# A nanobody against excinuclease ABC subunit A, swap by swap

The target, bacterial excinuclease ABC subunit A or possibly one domain of it: MIQSFKCKDTQALYEGSSPRRFKAFVAVAERKLAQLDAAQTLDFLKAPPGNRLEALKGDRKGQHSIRINDQWRICFAWSVVGPVDVEIVDYH

The starting nanobody: QLQLVESGGGLVQAGGSMRLSCAASGTISDYAMGWHRQAPGKQRELVAKINSGGTKYDDSVKGRFTISRDNTKNTVYLQMNSLKVEDTAVYYCAATQVSPSFKRYWGQGTQVTVSS

In silico complex, binder last:
Amino acid sequence: MIQSFKCKDTQALYEGSSPRRFKAFVAVAERKLAQLDAAQTLDFLKAPPGNRLEALKGDRKGQHSIRINDQWRICFAWSVVGPVDVEIVDYH
Amino acid sequence: QLQLVESGGGLVQAGGSMRLSCAASGTISDYAMGWHRQAPGKQRELVAKINSGGTKYDDSVKGRFTISRDNTKNTVYLQMNSLKVEDTAVYYCAATQVSPSFKRYWGQGTQVTVSS
């Protein structure tokens, strides 16, 4: 289960709202957050291949991402109790 | 399509207890279930969720609220103890299909009003 969000808009989307800056992809993001919430292992997120599960580097070292589209990703850290600091991030 | 109907809400005095029920129109064993609430003028927020990995509670209700499920009755419960005025909200049941779709379904909500 998702343990925490780093972004209030990401949390609002997860809870059923449509934040303005995410409006174009709310449906896709909602499904990906639901998958992240259900994940018991990182390997669960490797499917579908379009998730493009990736370990992040640099300032986000220790985090992972899954893809929403060409521009946007969901970033998170994987803790022993599940995903933490979940955030939709502009990655263009 | 799964339908969810909440019940058990109403008026209760601070310090009191109340149990909410969420009746599903079909089998919920393959669903992650949750309770959310929305107070006037605020965003909807998670209260509690239950899936195959366990339960999680918002910090504001931890130790006071308990989520449970009865898959034979296709029903999810929220036991609310030590109620506070701040718990006043419309409470919504949510169901998320776990694989393949991850589609989410919401109930219509039940009002809980806690008076001092």
């Amino acid at each position: 289960m998702i343990q925490s969000f780093k972004c209030k808009d990401t949390q609002a989307l997860y809870e059923g709202s449509s934040p303005r800056r995410f409006k174009a992809f709310v449906a896709v993001a909602e499904r990906k957050l639901a998958q992240l919430d259900a994940a018991q292992t990182l390997d669960f997120l490797k499917a579908p291949p379009g998730n493009r599960l990736e370990a992040l580097k640099g300032d986000r070292k220790g985090q992972h991402s899954i893809r929403i589209n060409d521009q946007w990703r969901i970033c998170f850290a994987w803790s022993v109790v599940g995903p933490v600091d979940v955030e939709i991030v502009d990655y263009h | 399509q799964l339908q969810l109907v909440e019940s058990g809400g109403g008026l209760v005095q601070a310090g009191g207890s109340m149990r909410l029920s969420c009746a599903a129109s079909g089998t919920i064993s393959d669903y992650a279930m949750g309770w959310h609430r929305q107070a006037p003028g605020k965003q909807r927020e998670l209260v509690a969720k239950i899936n195959s990995g366990g339960t999680k509670y918002d910090d504001s209700v931890k130790g006071r609220f308990t989520i449970s499920r009865d898959n034979t009755k296709n029903t999810v419960y929220l036991q609310m103890n030590s109620l506070k005025v701040e718990d006043t909200a419309v409470y919504y049941c949510a169901a998320t299909q776990v694989s393949p779709s991850f589609k989410r379904y919401w109930g219509q909500g039940t009002q809980v009003t806690v008076s001092s």

The site took in the target's N-terminal residues Met1 to Gln3, a helix ending at Tyr14 and Glu15, and a helical face running from Arg31 to Ala38, with Gln40 in the loop beyond. Both chains are numbered sequentially, without an antibody numbering scheme. The structures and binding outcomes are all predictions, with no measured affinities behind them.

In the nanobody's CDR2, Lys49 lay against target Met1, hydrogen-bonded to Tyr14 and the Ile2 backbone, and formed a salt bridge with Asp37. Binder Asn51, Ser52 and Lys56 met target Met1, Gln40 and Gln3, respectively. In CDR3, Phe102 covered target Arg31, Ala34, Gln35 and Phe44, while Arg104 engaged target Tyr14. Framework residues Arg44, Leu46 and Trp106 gathered around target Glu15. Every swap was made in the binder, and each mutant was compared with its parent, the best design up to that point.

## K49R

The CDR2 swap K49R left computed binding about level. Arginine kept the contacts with target Met1, Ile2 and Asp37 but gave up the hydrogen bond to Tyr14. Meanwhile CDR3 gained contacts with target Glu30 and Ala34 and lost those with Gln35 and Phe44. Gains may have offset losses, and the parent was retained.

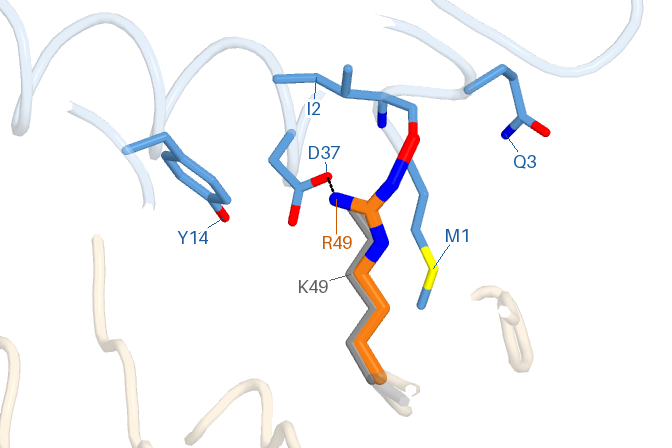
K49R, with the old side chain in gray, the new one in orange, and target Met1, Ile2, Gln3, Tyr14 and Asp37 in blue. Here and below, any dashes link polar atoms that lie close in one sampled model; the description keeps to bonds found in a majority of the models.

## I50V and R104K

Computed binding went up with I50V in CDR2 and R104K in CDR3. Valine, like isoleucine, only grazed target Met1. Lysine preserved the positive charge and the hydrogen bond to the target's Tyr14 backbone, though it no longer packed against that residue. These contacts did not explain the gain, and neither swap could be credited alone. Both were carried forward.

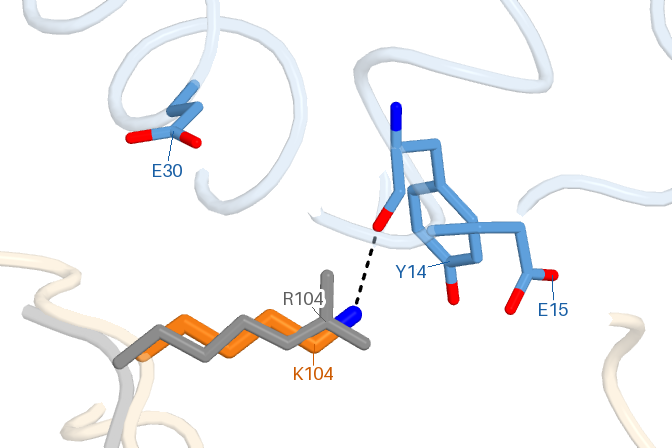
R104K beside target Tyr14, Glu15 and Glu30.

## G53F and F102Y

The mutant carrying G53F and F102Y was superior by the score and became the parent. In CDR2, glycine had scarcely reached target Gln40, whereas the new phenyl ring rested against it. In CDR3, tyrosine kept an aromatic ring on target Arg31, Ala34 and Gln35 but lost the contact with Phe44. Either the added surface at position 53 or the more polar ring at 102 might have helped.

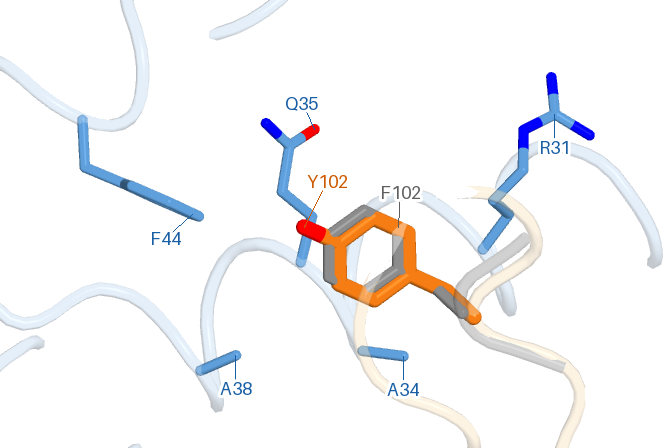
F102Y with target Arg31, Ala34, Gln35, Ala38 and Phe44.

## K56L

With K56L in CDR2, computed binding went up, and the swap was kept. Lysine had touched target Met1 and Gln3, while leucine touched only Met1. Framework His36 and Arg44 also gained packing against target Glu15. A neutral, hydrophobic side chain plausibly suited the methionine better, although the benefit could also have come through the framework.

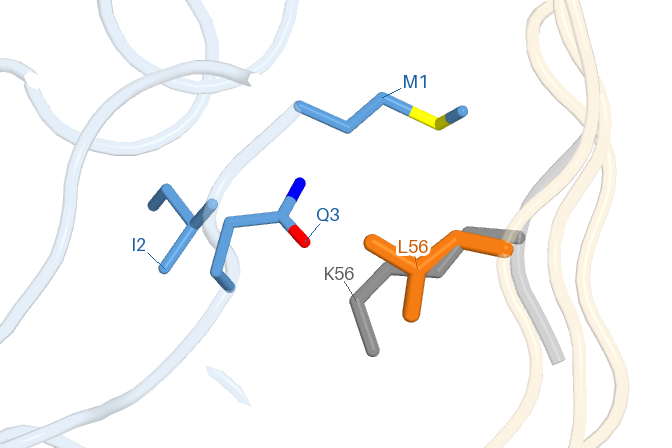
K56L near target Met1, Ile2 and Gln3.

## N51Q and K104L

Combining N51Q with K104L sent computed binding sharply down. In the parent, Asn51 had rested on target Met1 and Lys104 had bonded to the target's Tyr14 backbone. The mutant could not be placed reliably, so its contacts were unknown. A leucine side chain cannot donate that hydrogen bond, and glutamine may have been too long for its place, but the two effects were not separated.

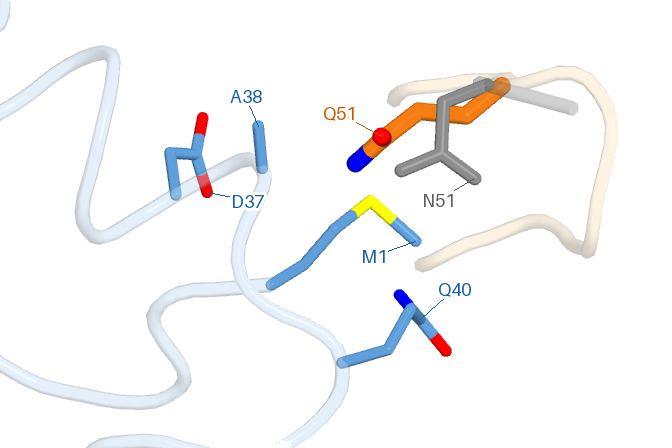
N51Q laid onto the parent's pose, with target Met1, Asp37, Ala38 and Gln40.

## K49G and T96V

K49G, together with T96V in CDR3, proved far inferior by the score. No dependable model of the complex emerged. Glycine removed the side chain that had linked target Met1, Ile2, Tyr14 and Asp37, whereas Thr96 had only brushed target Ala34. Loss of the lysine was therefore the likelier cause, though it was not tested alone.

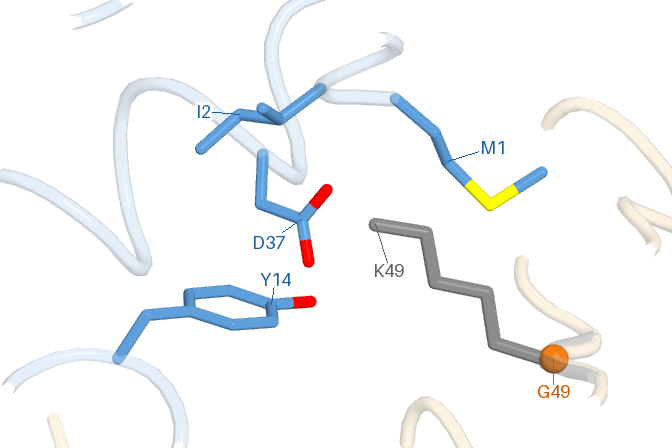
K49G superposed on the parent's pose, among target Met1, Ile2, Tyr14 and Asp37.

## N51A and S101W

The pair N51A and S101W made little difference to computed binding and was not adopted. Alanine largely withdrew from target Met1, and the CDR3 tryptophan found no stable partner where serine had skimmed target Arg31. Binder Phe53 gained contacts with target Met1 and Ala38, perhaps making up for losses that included the bond from Lys49 to target Ile2. The Asn51 amide thus seemed dispensable in this setting.

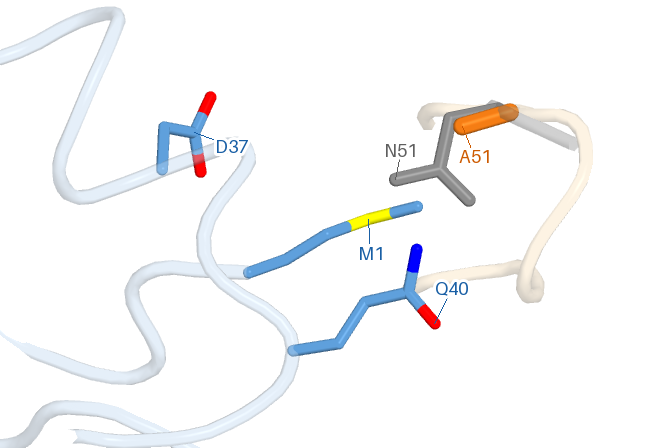
N51A with target Met1, Asp37 and Gln40.

## N51Y and S101Q

Computed binding went down when N51Y accompanied S101Q. Tyrosine retained the contact with target Met1, reached Asp37 and Ala38, and hydrogen-bonded to Asp37. Gln101 made no lasting contact. Elsewhere, binder Lys49 lost its bond to target Ile2, and His36 and Arg44 stopped packing against target Glu15. The larger ring may have won its local contacts at the expense of the overall fit.

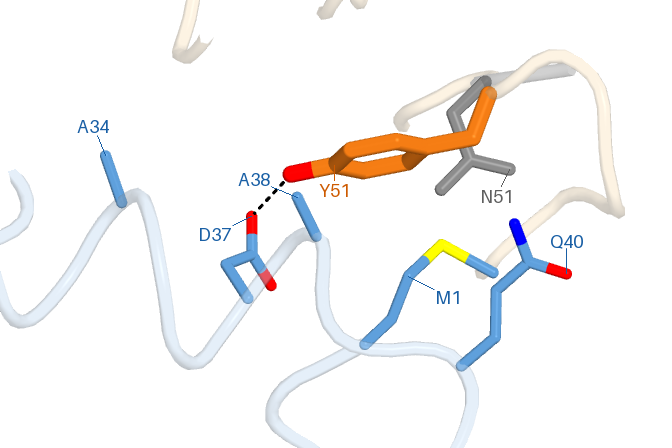
N51Y among target Met1, Ala34, Asp37, Ala38 and Gln40.

## S101L and Y102L

The CDR3 swaps S101L and Y102L gave a mutant far inferior by the score. Leu101 had no consistent partner. Leu102 met target Glu30 and Arg31, abandoning the tyrosine's contacts with Ala34 and Gln35, and framework packing around target Glu15 and Gly16 thinned. Since position 101 had offered little contact to begin with, the missing aromatic ring was the more probable cause.

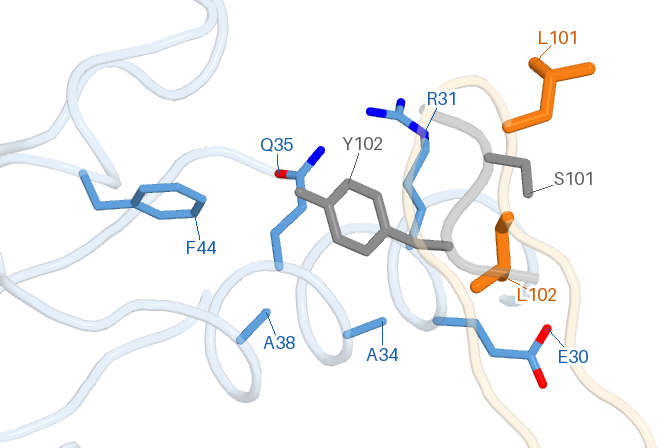
Y102L and S101L facing target Glu30, Arg31, Ala34, Gln35, Ala38 and Phe44.

## K49E and L56T

With K49E and L56T, computed binding went down steeply. The nanobody adopted a different pose, in which Glu49 lay against target Ser17 and Ser18 and bonded to the Ser18 backbone, having left all of the lysine's partners. Thr56 did not keep leucine's hold on target Met1. The charge reversal probably turned attraction to target Asp37 into repulsion.

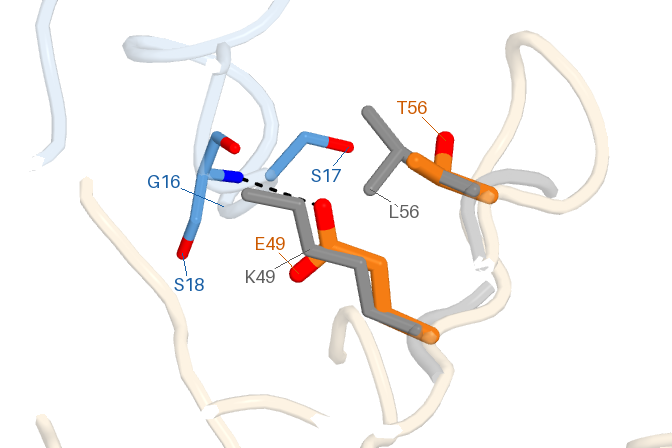
K49E and L56T, with the parent laid onto the new pose beside target Gly16, Ser17 and Ser18.

## N51S and T55L

A large drop in computed binding followed the CDR2 swaps N51S and T55L. Serine made only glancing contact with target Met1, as did position 55 before and after. The pose shifted, and Tyr102 exchanged target Gln35 for Glu30, while His36 lost its packing on target Glu15 and Lys49 its bond to target Ile2. The same losses had been tolerated in the mutant containing N51A, so they did not explain the size of this drop.

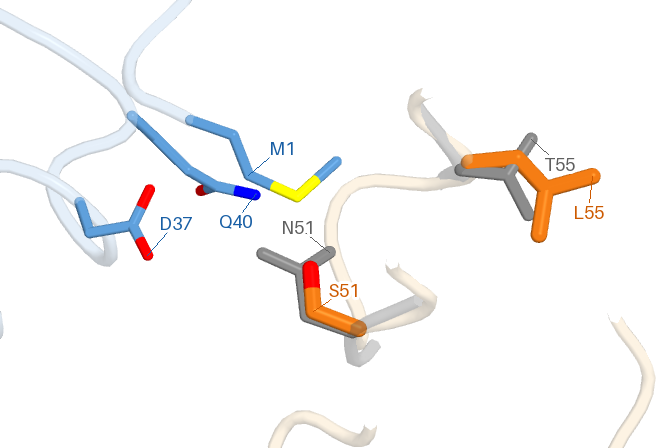
N51S and T55L near target Met1, Asp37 and Gln40.

## K49R in the Leu56 parent

In a parent now carrying I50V, G53F, K56L, F102Y and R104K, the swap K49R was far inferior by the score. Arginine held the salt bridge to target Asp37 and the bond to Tyr14 but lost the Ile2 backbone. Binder Tyr102 traded target Gln35 for Glu30. When this swap had been neutral, Arg104 had gained a salt bridge to target Glu30, and Lys104 gained none here. The bulkier cation may have been acceptable only with such compensation.

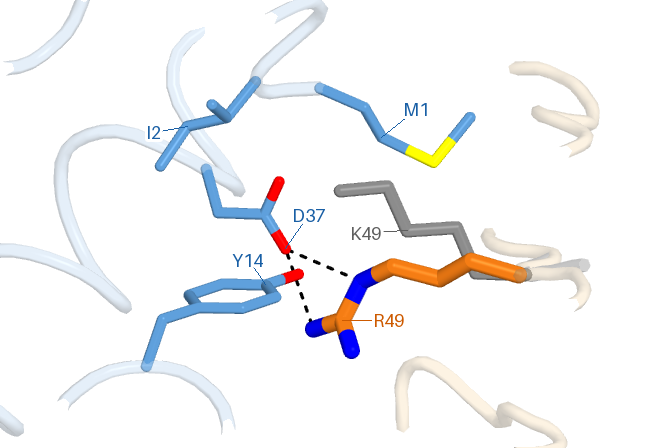
K49R among target Met1, Ile2, Tyr14 and Asp37.

## F53Q

Computed binding held roughly steady with F53Q, and the parent kept its phenylalanine. Glutamine also lay against target Gln40 and added a hydrogen bond to the Ala38 backbone, while framework Arg44 lost its packing on target Glu15. This edge of the site apparently accepted either an aromatic or a polar side chain of sufficient reach.

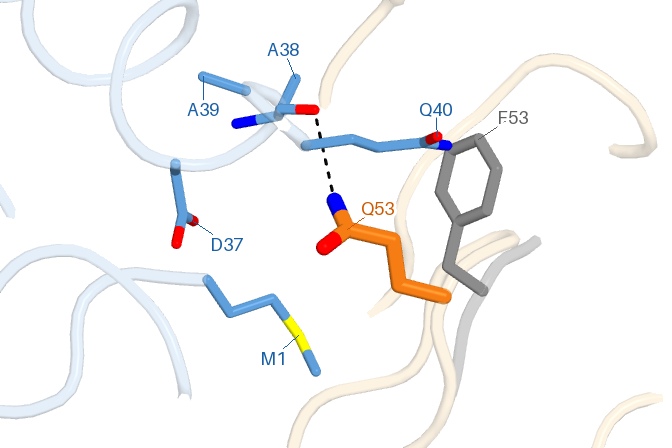
F53Q with target Met1, Asp37, Ala38, Ala39 and Gln40.

## L56K and Y102F

Restoring two starting residues through L56K and Y102F drove computed binding far down. Lys56 regained target Gln3 and Phe102 regained target Phe44, yet framework His36 lost its packing on target Glu15. The earlier gain from K56L alone suggested that its reversal bore part of the cost. Removing the tyrosine hydroxyl may have added to it, but that change was not isolated.

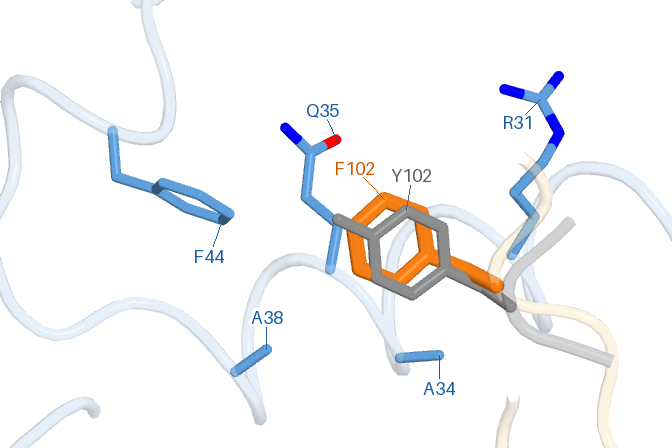
Y102F against target Arg31, Ala34, Gln35, Ala38 and Phe44.

## Y102I

On its own, Y102I was markedly inferior by the score. Isoleucine still touched target Arg31 and Gln35 but missed Ala34. Binder Val98 picked up target Ala38, while His36 and Arg44 lost their packing on target Glu15. A short, branched side chain seemed unable to replace a flat ring lying across the small alanine and its longer neighbours.

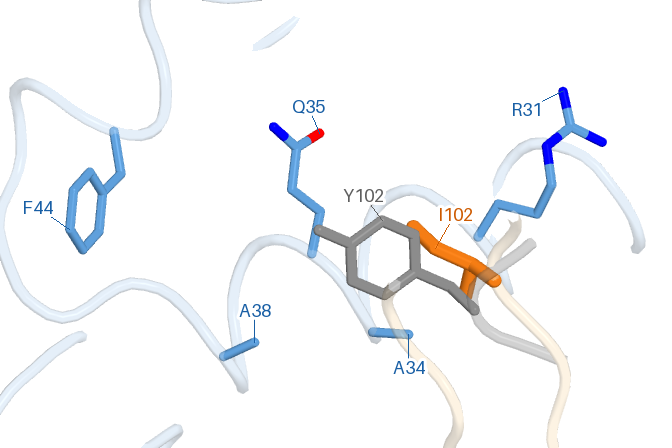
Y102I beside target Arg31, Ala34, Gln35, Ala38 and Phe44.

## Y102L and K104L

Computed binding went down heavily with Y102L and K104L. The pose was too uncertain for contacts to be assigned. The swaps removed both the ring that had covered the target's Arg31 helix and the amine that had bonded to its Tyr14 backbone. Each had already appeared in a far inferior double mutant, so both may have contributed.

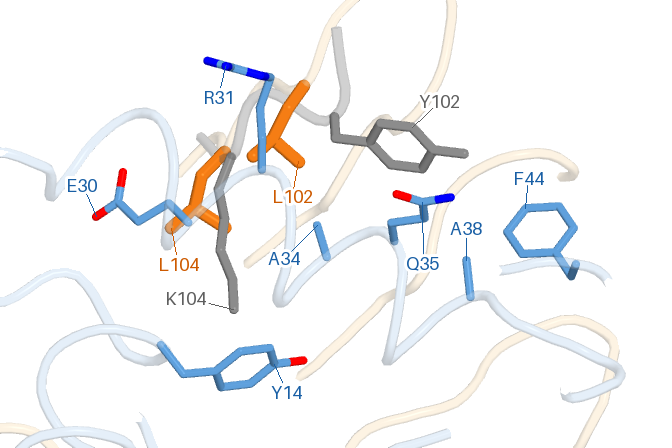
Y102L and K104L with target Tyr14, Glu30, Arg31, Ala34 and Gln35.

## G54A

The CDR2 swap G54A was superior by the score and was carried forward. Alanine packed against target Met1, which glycine had hardly reached. Binder Leu56 gave up its own contact with that methionine, while Phe53 spread from target Gln40 onto Met1, Ala38 and Ala39 as well. The methyl group may have both filled a small gap and stiffened the loop in a shape that seated the neighbouring ring.

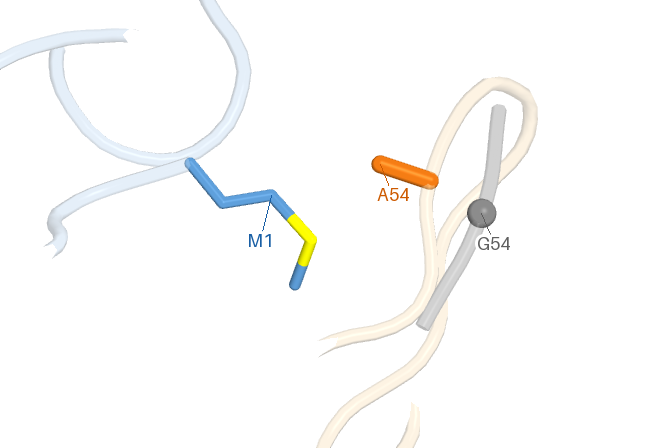
G54A next to target Met1.

## Y102I in the Ala54 parent

Made in the parent containing Ala54, Y102I brought computed binding sharply down. Isoleucine again lost target Ala34, and binder Val98 again gained target Ala38. This time no framework contacts were lost, which strengthened the inference that the penalty arose from replacing the tyrosine itself.

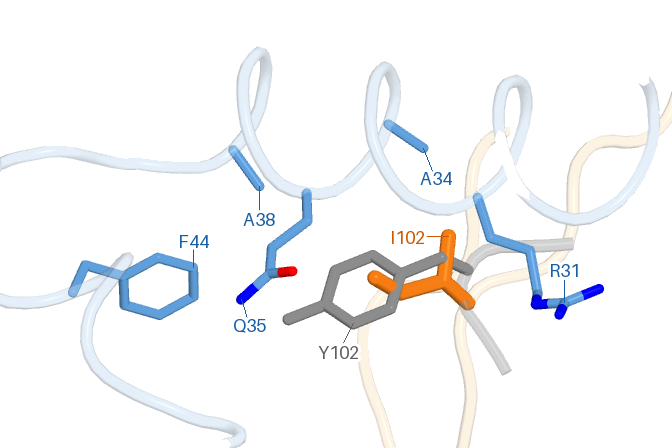
Y102I with target Arg31, Ala34, Gln35, Ala38 and Phe44.

## F53P

The F53P mutant was far inferior by the score. Proline kept none of phenylalanine's contacts with target Met1, Ala38, Ala39 and Gln40, and binder Leu56 lost the contact it made in this parent with target Gln3. Proline lacks the reach of phenylalanine or glutamine, and its constrained backbone may also have distorted CDR2.

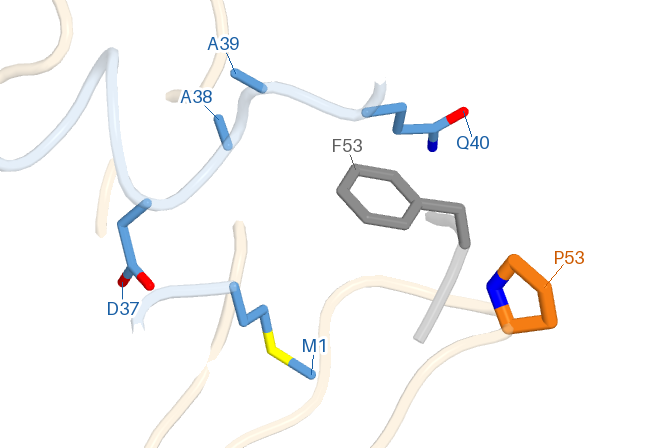
F53P near target Met1, Asp37, Ala38, Ala39 and Gln40.

## The resulting design: I50V, G53F, G54A, K56L, F102Y and R104K

The best design overall was the parent established by G54A, whose computed binding stood far above that of the starting nanobody.

Its sequence: QLQLVESGGGLVQAGGSMRLSCAASGTISDYAMGWHRQAPGKQRELVAKVNSFATLYDDSVKGRFTISRDNTKNTVYLQMNSLKVEDTAVYYCAATQVSPSYKKYWGQGTQVTVSS

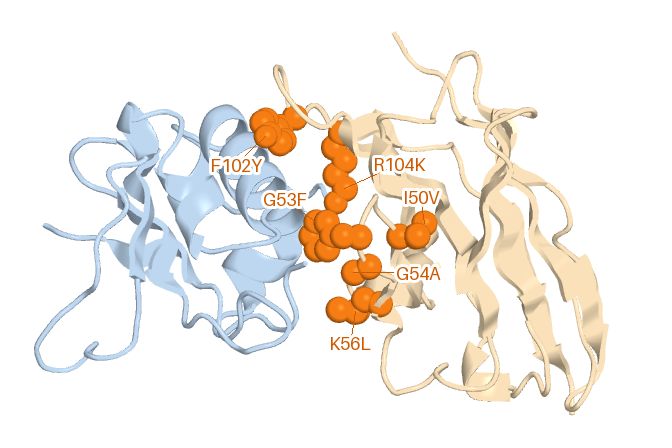
The whole final complex, with the target in pale blue, the binder in pale orange and the side chains that differ from the start as orange spheres.

## What the target favored

The predictions favored lysine at binder position 49, where it joined the target's N terminus to Tyr14 and Asp37. They also favored an aromatic ring at 102, tyrosine in the best design, across target Arg31, Ala34 and Gln35. Position 104 appeared to need a hydrogen-bond donor such as lysine or arginine for the target's Tyr14 backbone. Framework His36, Arg44, Leu46 and Trp106 surrounded target Glu15 in the final model, although none was varied.

Around target Met1 and the stretch from Ala38 to Gln40, the predictions favored a close-fitting CDR2, with alanine at 54, leucine at 56 and a side chain with reach at 53, where glutamine had matched phenylalanine before Ala54 was added. No mutant at 51 improved on asparagine, and larger residues at 101 found no steady partner.

The changes to avoid, by computed binding, were aliphatic residues at 102, proline at 53 and, on the evidence of double mutants, leucine at 104 or removal or reversal of the charge at 49. Even arginine at 49 was tolerated in one parent and very costly in another, so a conservative swap could be judged only in the design that carried it.